# Side-chain swaps in a nanobody against a Vibrio YqcC-like protein

The target was a YqcC-like domain-containing protein from Vibrio, possibly just one domain of it, and the binder was a 123-residue nanobody. All structures and binding effects described here were computed estimates that would need confirming by experiment.

Target sequence: MSRTLQLHCVLQQLEAELRRCQLWQSQPPSAQALSSQEPFAIDTLAPHEWLQWVFMPRMLALIEAEAPLPRGFALTPYFEEVWKDTPSHQPLLVLVMDIDRVCA

Starting design: EVQLVESGGGLVQPGGSLRLSCAASGFIFAISLMSWVRQAPGKGLEWIGTILPYGYVEYNPSLKSLVTISRDNSKNTLYLQMNSLRAEDTATYYCAANAPDGGSIFGGSEEYWGQGTTVTVSS

Residues are numbered sequentially along each chain, not by an antibody scheme. The starting design touched the target with all three binding loops. In CDR1, Ile28 lay against target Leu62, Ile31 against target Arg58, and Leu33 against the helical target residues Ala31 and Leu34. In CDR2, Thr50, Leu52, Tyr54 and Tyr56 together covered target Pro28, Ala31, Leu34 and Trp53, while Glu58 hydrogen-bonded to the backbone of target Ala31.

In CDR3, Pro100 rested on target Arg58, and Ile105 and Phe106 met a hydrophobic surface that included target Phe40, Trp50, Phe55 and Phe73. The backbones of binder Phe106 and Ser109 hydrogen-bonded to those of target Phe40 and Ser36, respectively. Each candidate was built on the best design so far, and its swaps were carried forward only if it ranked higher.

1. L33D/S109G: probably a far worse binder than the starting design. The candidate could not be placed reliably on the target, so its contacts were unknown. Aspartate put a charge where Leu33 had covered nonpolar target Ala31 and Leu34, and glycine may have loosened the CDR3 backbone that bonded to target Ser36. Either swap could have been responsible.

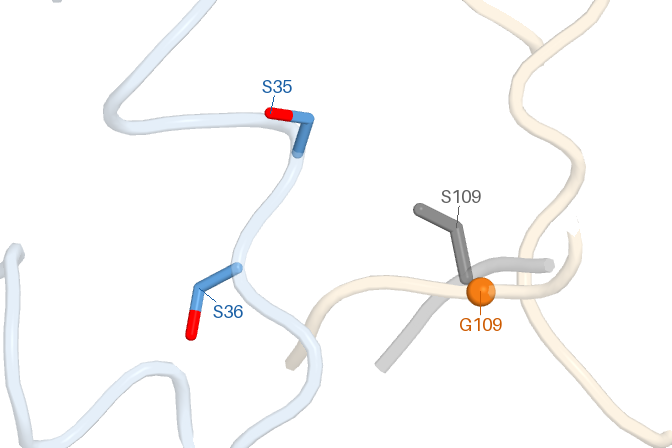
S109G near target Ser35 and Ser36, with the variant laid onto the earlier pose, the old side chain in gray, the new in orange and target residues in blue. Throughout, dashed lines are the polar contacts of just the one model drawn; the description keeps to bonds found in a majority of the models.

2. Scoring Y54E/P100D suggested essentially unchanged binding. Glu54 gave up the tyrosine's packing against target Pro28 and only grazed target Trp53. Asp100 stayed against target Arg58 and added a salt bridge to it, and binder Gly108 gained a backbone hydrogen bond with target Gln37. Gains and losses may have cancelled, and the starting design was retained.

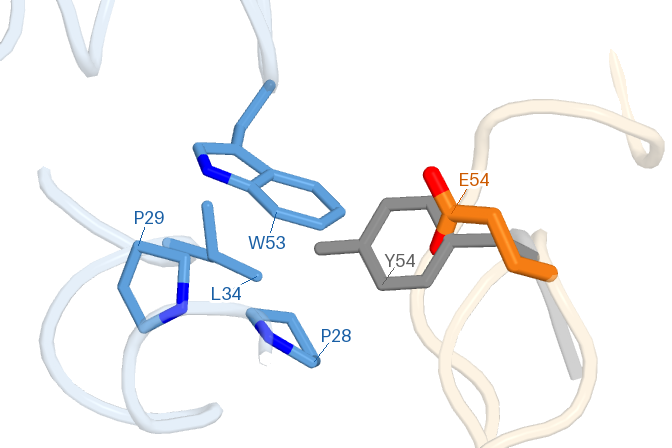
Y54E beside target Pro28, Pro29, Leu34 and Trp53.

3. The Y56V/F106M variant, set against the starting design, was predicted to be a stronger binder. Val56 still touched target Pro28. Met106 kept the backbone bond to target Phe40 but packed against only target Phe40 and Leu75, while binder Ile105 gained target Met59. A flexible methionine may have let CDR3 settle more comfortably than a rigid ring did, though this comparison could not separate the swaps. Both were carried forward.

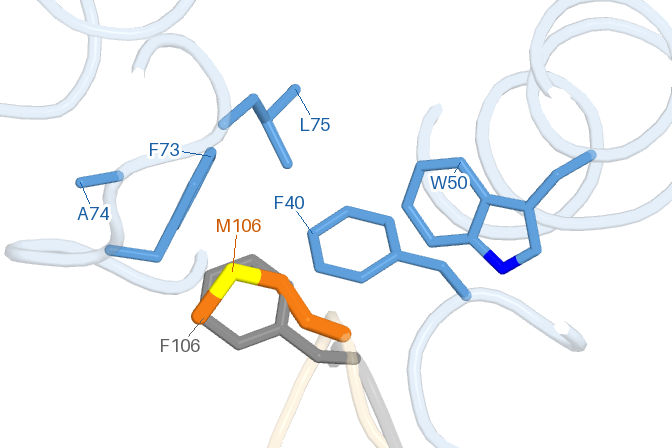
F106M among target Phe40, Trp50, Phe73, Ala74 and Leu75.

4. Y54Q: probably a better binder than the best design so far. In that design, Tyr54 lay against target Pro28 and Trp53 and hydrogen-bonded to the latter's backbone. The smaller, polar glutamine kept only the packing against target Trp53, so the contacts did not explain the gain. The swap was kept.

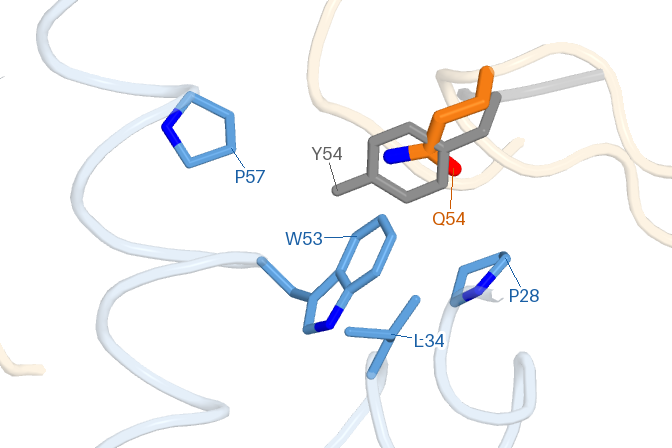
Y54Q with target Pro28, Leu34, Trp53 and Pro57.

5. Scoring I105L/G108D suggested much poorer binding. Ile105 had nestled among target Phe55, Arg58, Met59, Pro70 and Phe73. Leucine, equal in size but branched differently, packed only against target Pro70, with a backbone hydrogen bond to target Arg58. Asp108 brought a negative charge to a position that had skimmed target Glu38. Poor shape fit, repulsion or both may have contributed, and the pair was dropped.

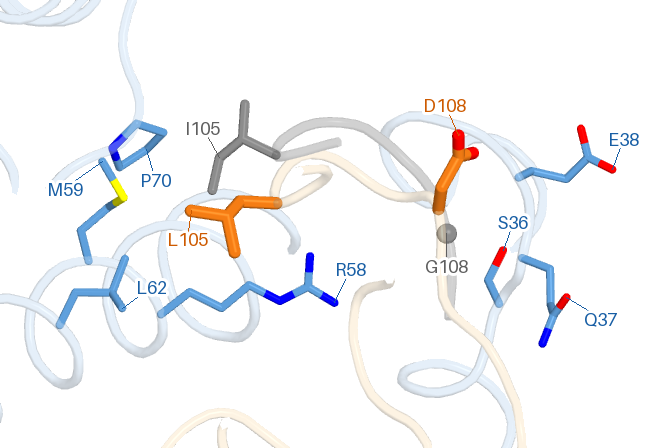
I105L/G108D with target Gln37, Glu38, Arg58, Met59 and Pro70.

6. The L52A/G108N variant was predicted to bind far more weakly than the best design so far. No dependable bound arrangement emerged. Alanine was probably too short to span target Pro28, Ala31 and Leu34 as Leu52 had, and asparagine added bulk where Gly108 ran beside the target loop from Ser36 to Pro39. The two effects could not be told apart, and neither swap was kept.

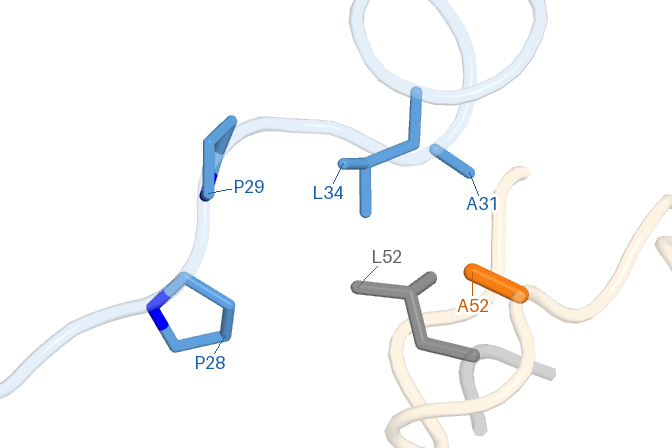
L52A near target Pro28, Pro29, Ala31 and Leu34.

7. A30V: probably a neutral change. Ala30 in CDR1 had made no lasting contact, whereas valine reached target Ala61 and Ala65. Nearby contacts were reshuffled, with binder Ile31 replacing Ile28 against target Leu62 and binder Leu33 leaving target Ala31. The added hydrophobic surface apparently brought no net benefit, so alanine stayed.

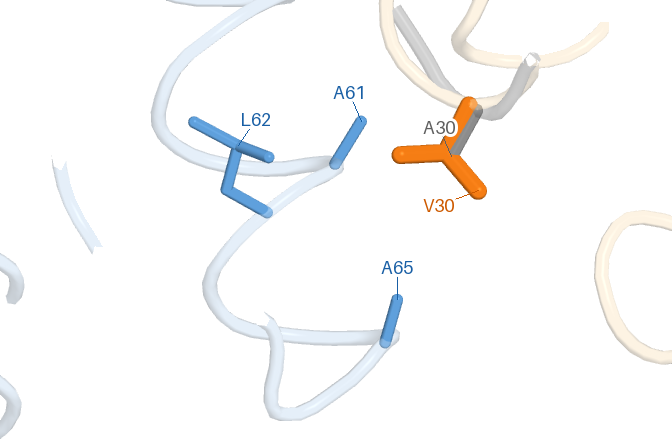
A30V by target Ala61, Leu62 and Ala65, with the old binder laid onto the new pose.

8. Scoring N98Q/P100D suggested poorer binding. Gln98 touched target Ser35 as asparagine had, and Asp100 again formed a salt bridge with target Arg58. However, binder Ser109 lost its backbone bond to target Ser36. The charge pair may not have made up for a disturbed CDR3 backbone, and the candidate was set aside.

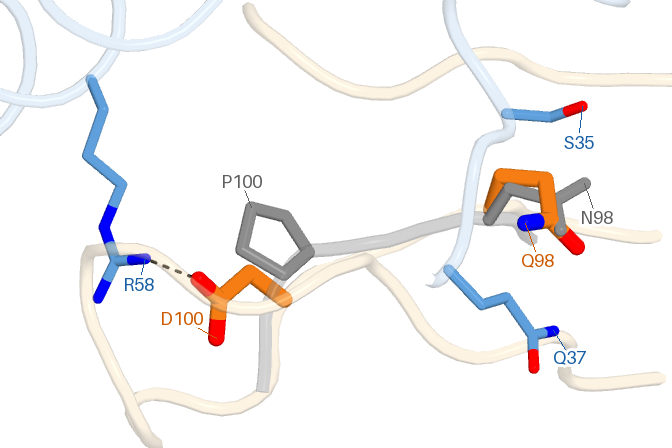
N98Q/P100D with target Ser35, Gln37 and Arg58.

9. The L52Y variant, set against the best design so far, was a far weaker binder in the prediction. Tyrosine still touched target Pro28 and Leu34 and added hydrogen bonds to the backbone of target Pro29 and Ala31. Yet both it and binder Glu58 lost their packing against target Ala31. The site seemed to suit a compact aliphatic group better than a long ring with a polar tip, and leucine stayed.

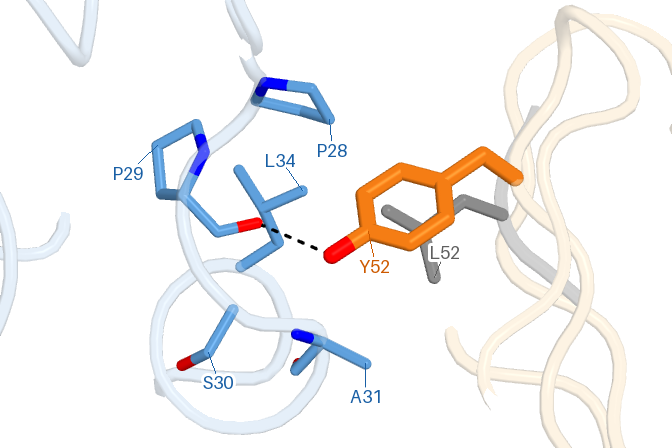
L52Y against target Pro28, Pro29, Ala31 and Leu34.

10. L33F: probably a worse binder. Phenylalanine kept target Leu34 but traded target Ala31 for Val54. Among other shifts, binder Trp47 picked up target Ala31 and binder Leu52 came away from target Pro28. The larger ring may have pushed its neighbours out of position, and it was not adopted.

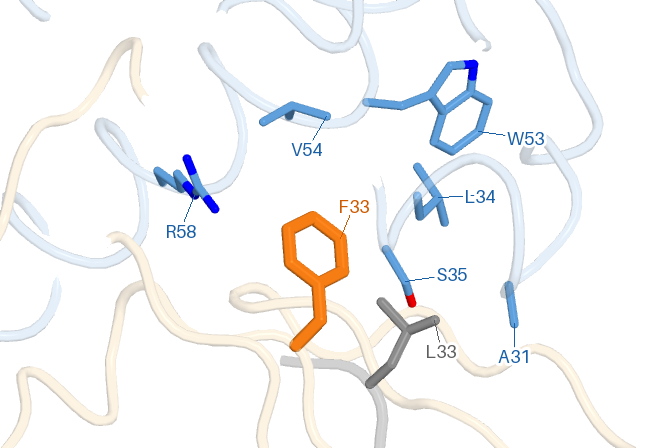
L33F among target Ala31, Leu34, Trp53, Val54 and Arg58.

11. Scoring E58D/D101E suggested much poorer binding, although both swaps preserved charge. The shorter Asp58 kept the hydrogen bond to the backbone of target Ala31 but no longer packed against that residue, and neither did binder Leu33. Position 101 in CDR3 had no stable contact before or after. These modest changes did not fully explain so large a drop. Both swaps were discarded.

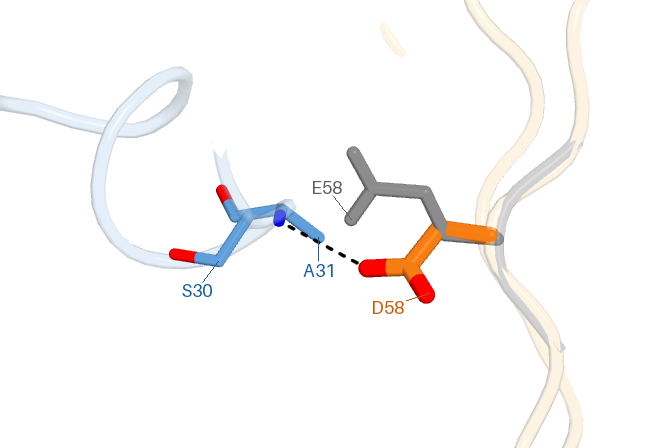
E58D beside target Ser30 and Ala31, with the old binder laid onto the new pose.

12. The N98Q/M106F variant was predicted to bind about as well as the best design so far. Gln98 only brushed target Ser35 and Gln37, while the ring at 106 added target Pro39, Phe73 and Ala74. Binder Ile105 lost target Met59, and binder Ser109 exchanged its bond to target Ser36 for bonds to target Gln37. These changes may have balanced out, and neither swap was carried forward.

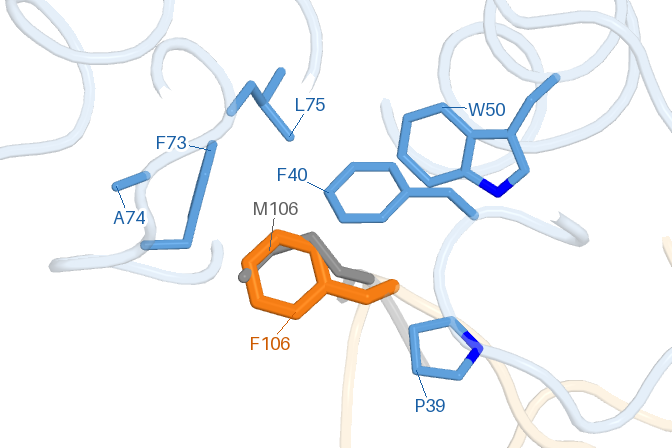
M106F with target Pro39, Phe40, Phe73, Ala74 and Leu75.

13. L52Y/G102D: probably a far worse binder. Tyr52 again bonded to the backbone of target Pro29 and Ala31, this time keeping all of leucine's packing partners, but binder Glu58 again lost its packing against target Ala31. Asp102 made only glancing contact with target Arg58, where glycine had made none consistently. Since L52Y alone had fared similarly, tyrosine was the likelier cause. The pair was dropped.

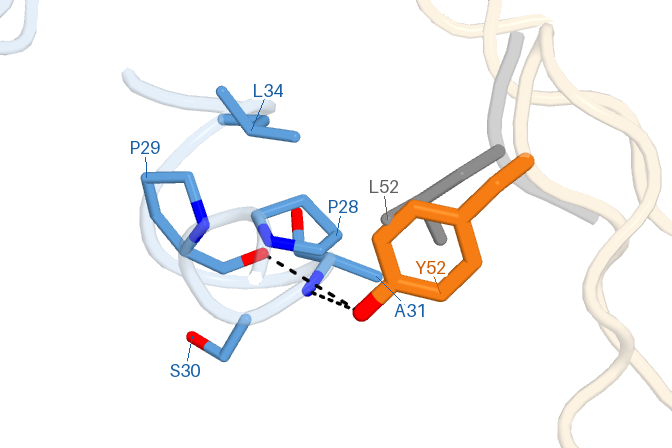
L52Y near target Pro28, Pro29, Ser30, Ala31 and Leu34.

14. Scoring P53I suggested better binding. Pro53 in CDR2 had made no persistent contact, whereas isoleucine lay against the ring of target Pro57, in a helix. Binder Gln54 joined it there, Ile31 moved from that residue to target Leu62, and Met106 gained target Trp50. Binder Ile28 and Leu33 lost target Leu62 and Ala31, respectively. The new nonpolar packing plausibly outweighed these losses, and the swap was carried forward.

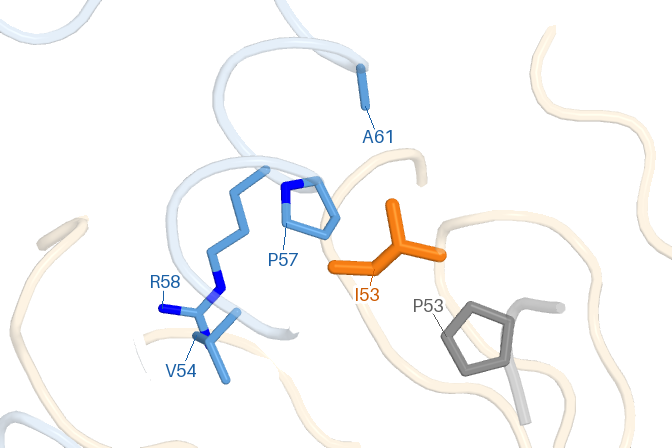
P53I beside target Val54, Pro57, Arg58 and Ala61.

15. The M106F variant, set against the new best design, was predicted to be a weaker binder. Phenylalanine kept the backbone bond with target Phe40 but stopped packing against it, and binder Ile105 lost target Phe55. This isolated swap favored methionine, perhaps because it left room for its neighbour. The preference may have depended on context, since M106F had been neutral alongside N98Q. Methionine stayed.

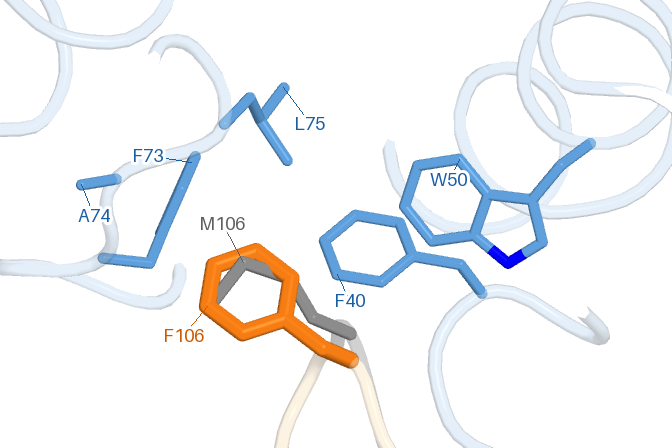
M106F among target Phe40, Trp50, Phe73, Ala74 and Leu75.

16. Q54R/P100D: probably a worse binder. Arg54 remained against target Pro57 and added a salt bridge to target Glu64. Asp100, however, made no steady contact this time, giving up proline's packing against target Arg58. Salt bridges often barely repay the cost of stripping water from their charges, which may be why this one did not compensate. Neither swap was kept.

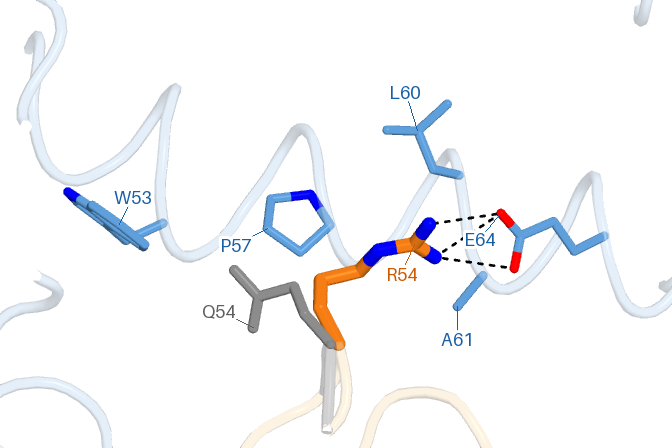
Q54R with target Trp53, Pro57, Leu60, Ala61 and Glu64.

17. Scoring V56Y suggested unchanged binding. Valine by now only skimmed target Pro28, and the restored tyrosine made fuller contact without a clear predicted benefit. Position 56 therefore looked tolerant of either, which pointed to F106M as the more useful half of candidate 3. Valine was retained.

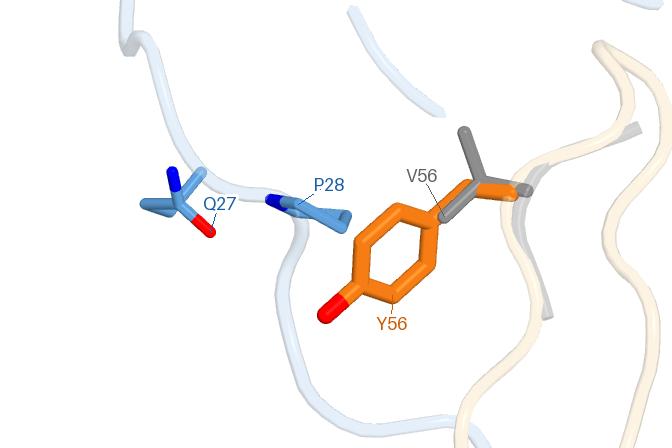
V56Y next to target Gln27 and Pro28.

18. The G108L variant was expected to bind far more weakly than the best design so far. Glycine had lightly touched the target loop from Ser36 to Pro39. Leucine packed against target Pro39, but binder Ser109 lost its backbone bond to target Ser36. Glycine's small size or backbone freedom probably mattered here, consistent with the poor showing of the pairs containing G108D and G108N. Glycine stayed.

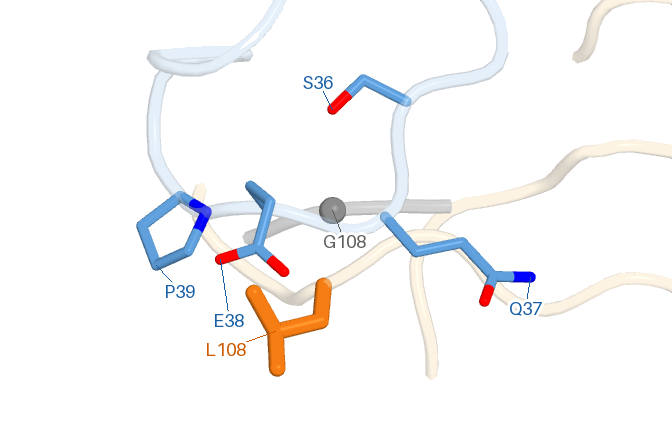
G108L along target Ser36, Gln37, Glu38 and Pro39.

19. I53Q: probably a far worse binder. Glutamine replaced the packing against target Pro57 with a hydrogen bond to the backbone of target Trp53. Binder Leu33, Leu52 and Glu58 regained packing against target Ala31, but the contacts that binder Ile31, Gln54 and Met106 had acquired with P53I disappeared. This supported a preference for a branched hydrophobic side chain at 53, and isoleucine was retained.

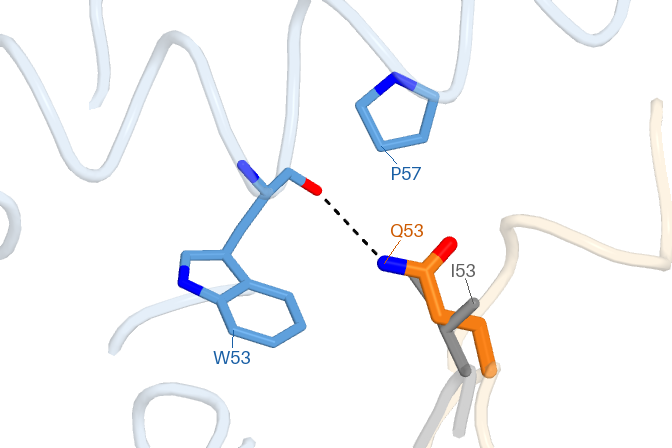
I53Q by target Trp53 and Pro57, with the old binder laid onto the new pose.

The best design overall was candidate 14, carrying P53I/Y54Q/Y56V/F106M. It was predicted to bind far better than the starting design, and its interface was modelled with confidence.

Final design: EVQLVESGGGLVQPGGSLRLSCAASGFIFAISLMSWVRQAPGKGLEWIGTILIQGVVEYNPSLKSLVTISRDNSKNTLYLQMNSLRAEDTATYYCAANAPDGGSIMGGSEEYWGQGTTVTVSS

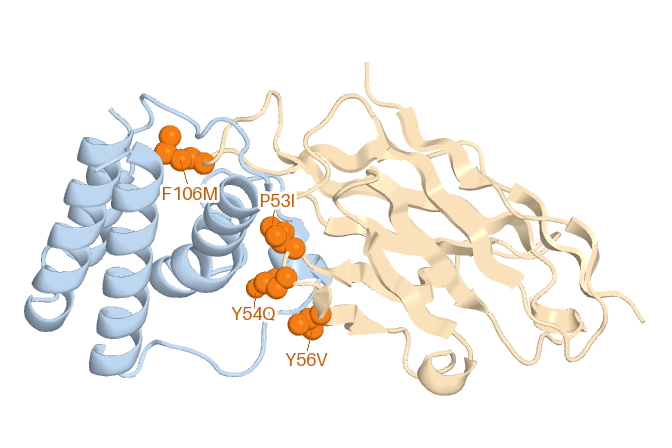
The whole final complex, with the target in pale blue, the binder in pale orange and the side chains that differ from the start as orange spheres.

Against this target, the predictions favored well-fitted nonpolar side chains supported by backbone hydrogen bonds. In CDR3, that meant isoleucine at 105 against target Phe55, Met59, Pro70 and Phe73, and flexible methionine at 106 against target Phe40, Trp50, Phe73 and Leu75. They also favored glycine at 108, between the backbone bonds from binder Met106 and Ser109 to target Phe40 and Ser36. In the other loops, they preferred leucines at 33 and 52 around target Leu34, isoleucine at 53 and glutamine at 54 over target Pro57, and, less certainly, glutamate at 58 beside target Ala31. Binder positions 30 and 56 tolerated the alternatives tried.

The predictions argued against aromatic rings at binder positions 33 and 52, a polar side chain at 53 and added bulk at 108. No candidate that introduced a charge ranked higher, even when it formed a salt bridge, and new hydrogen bonds did not appear to make up for lost packing.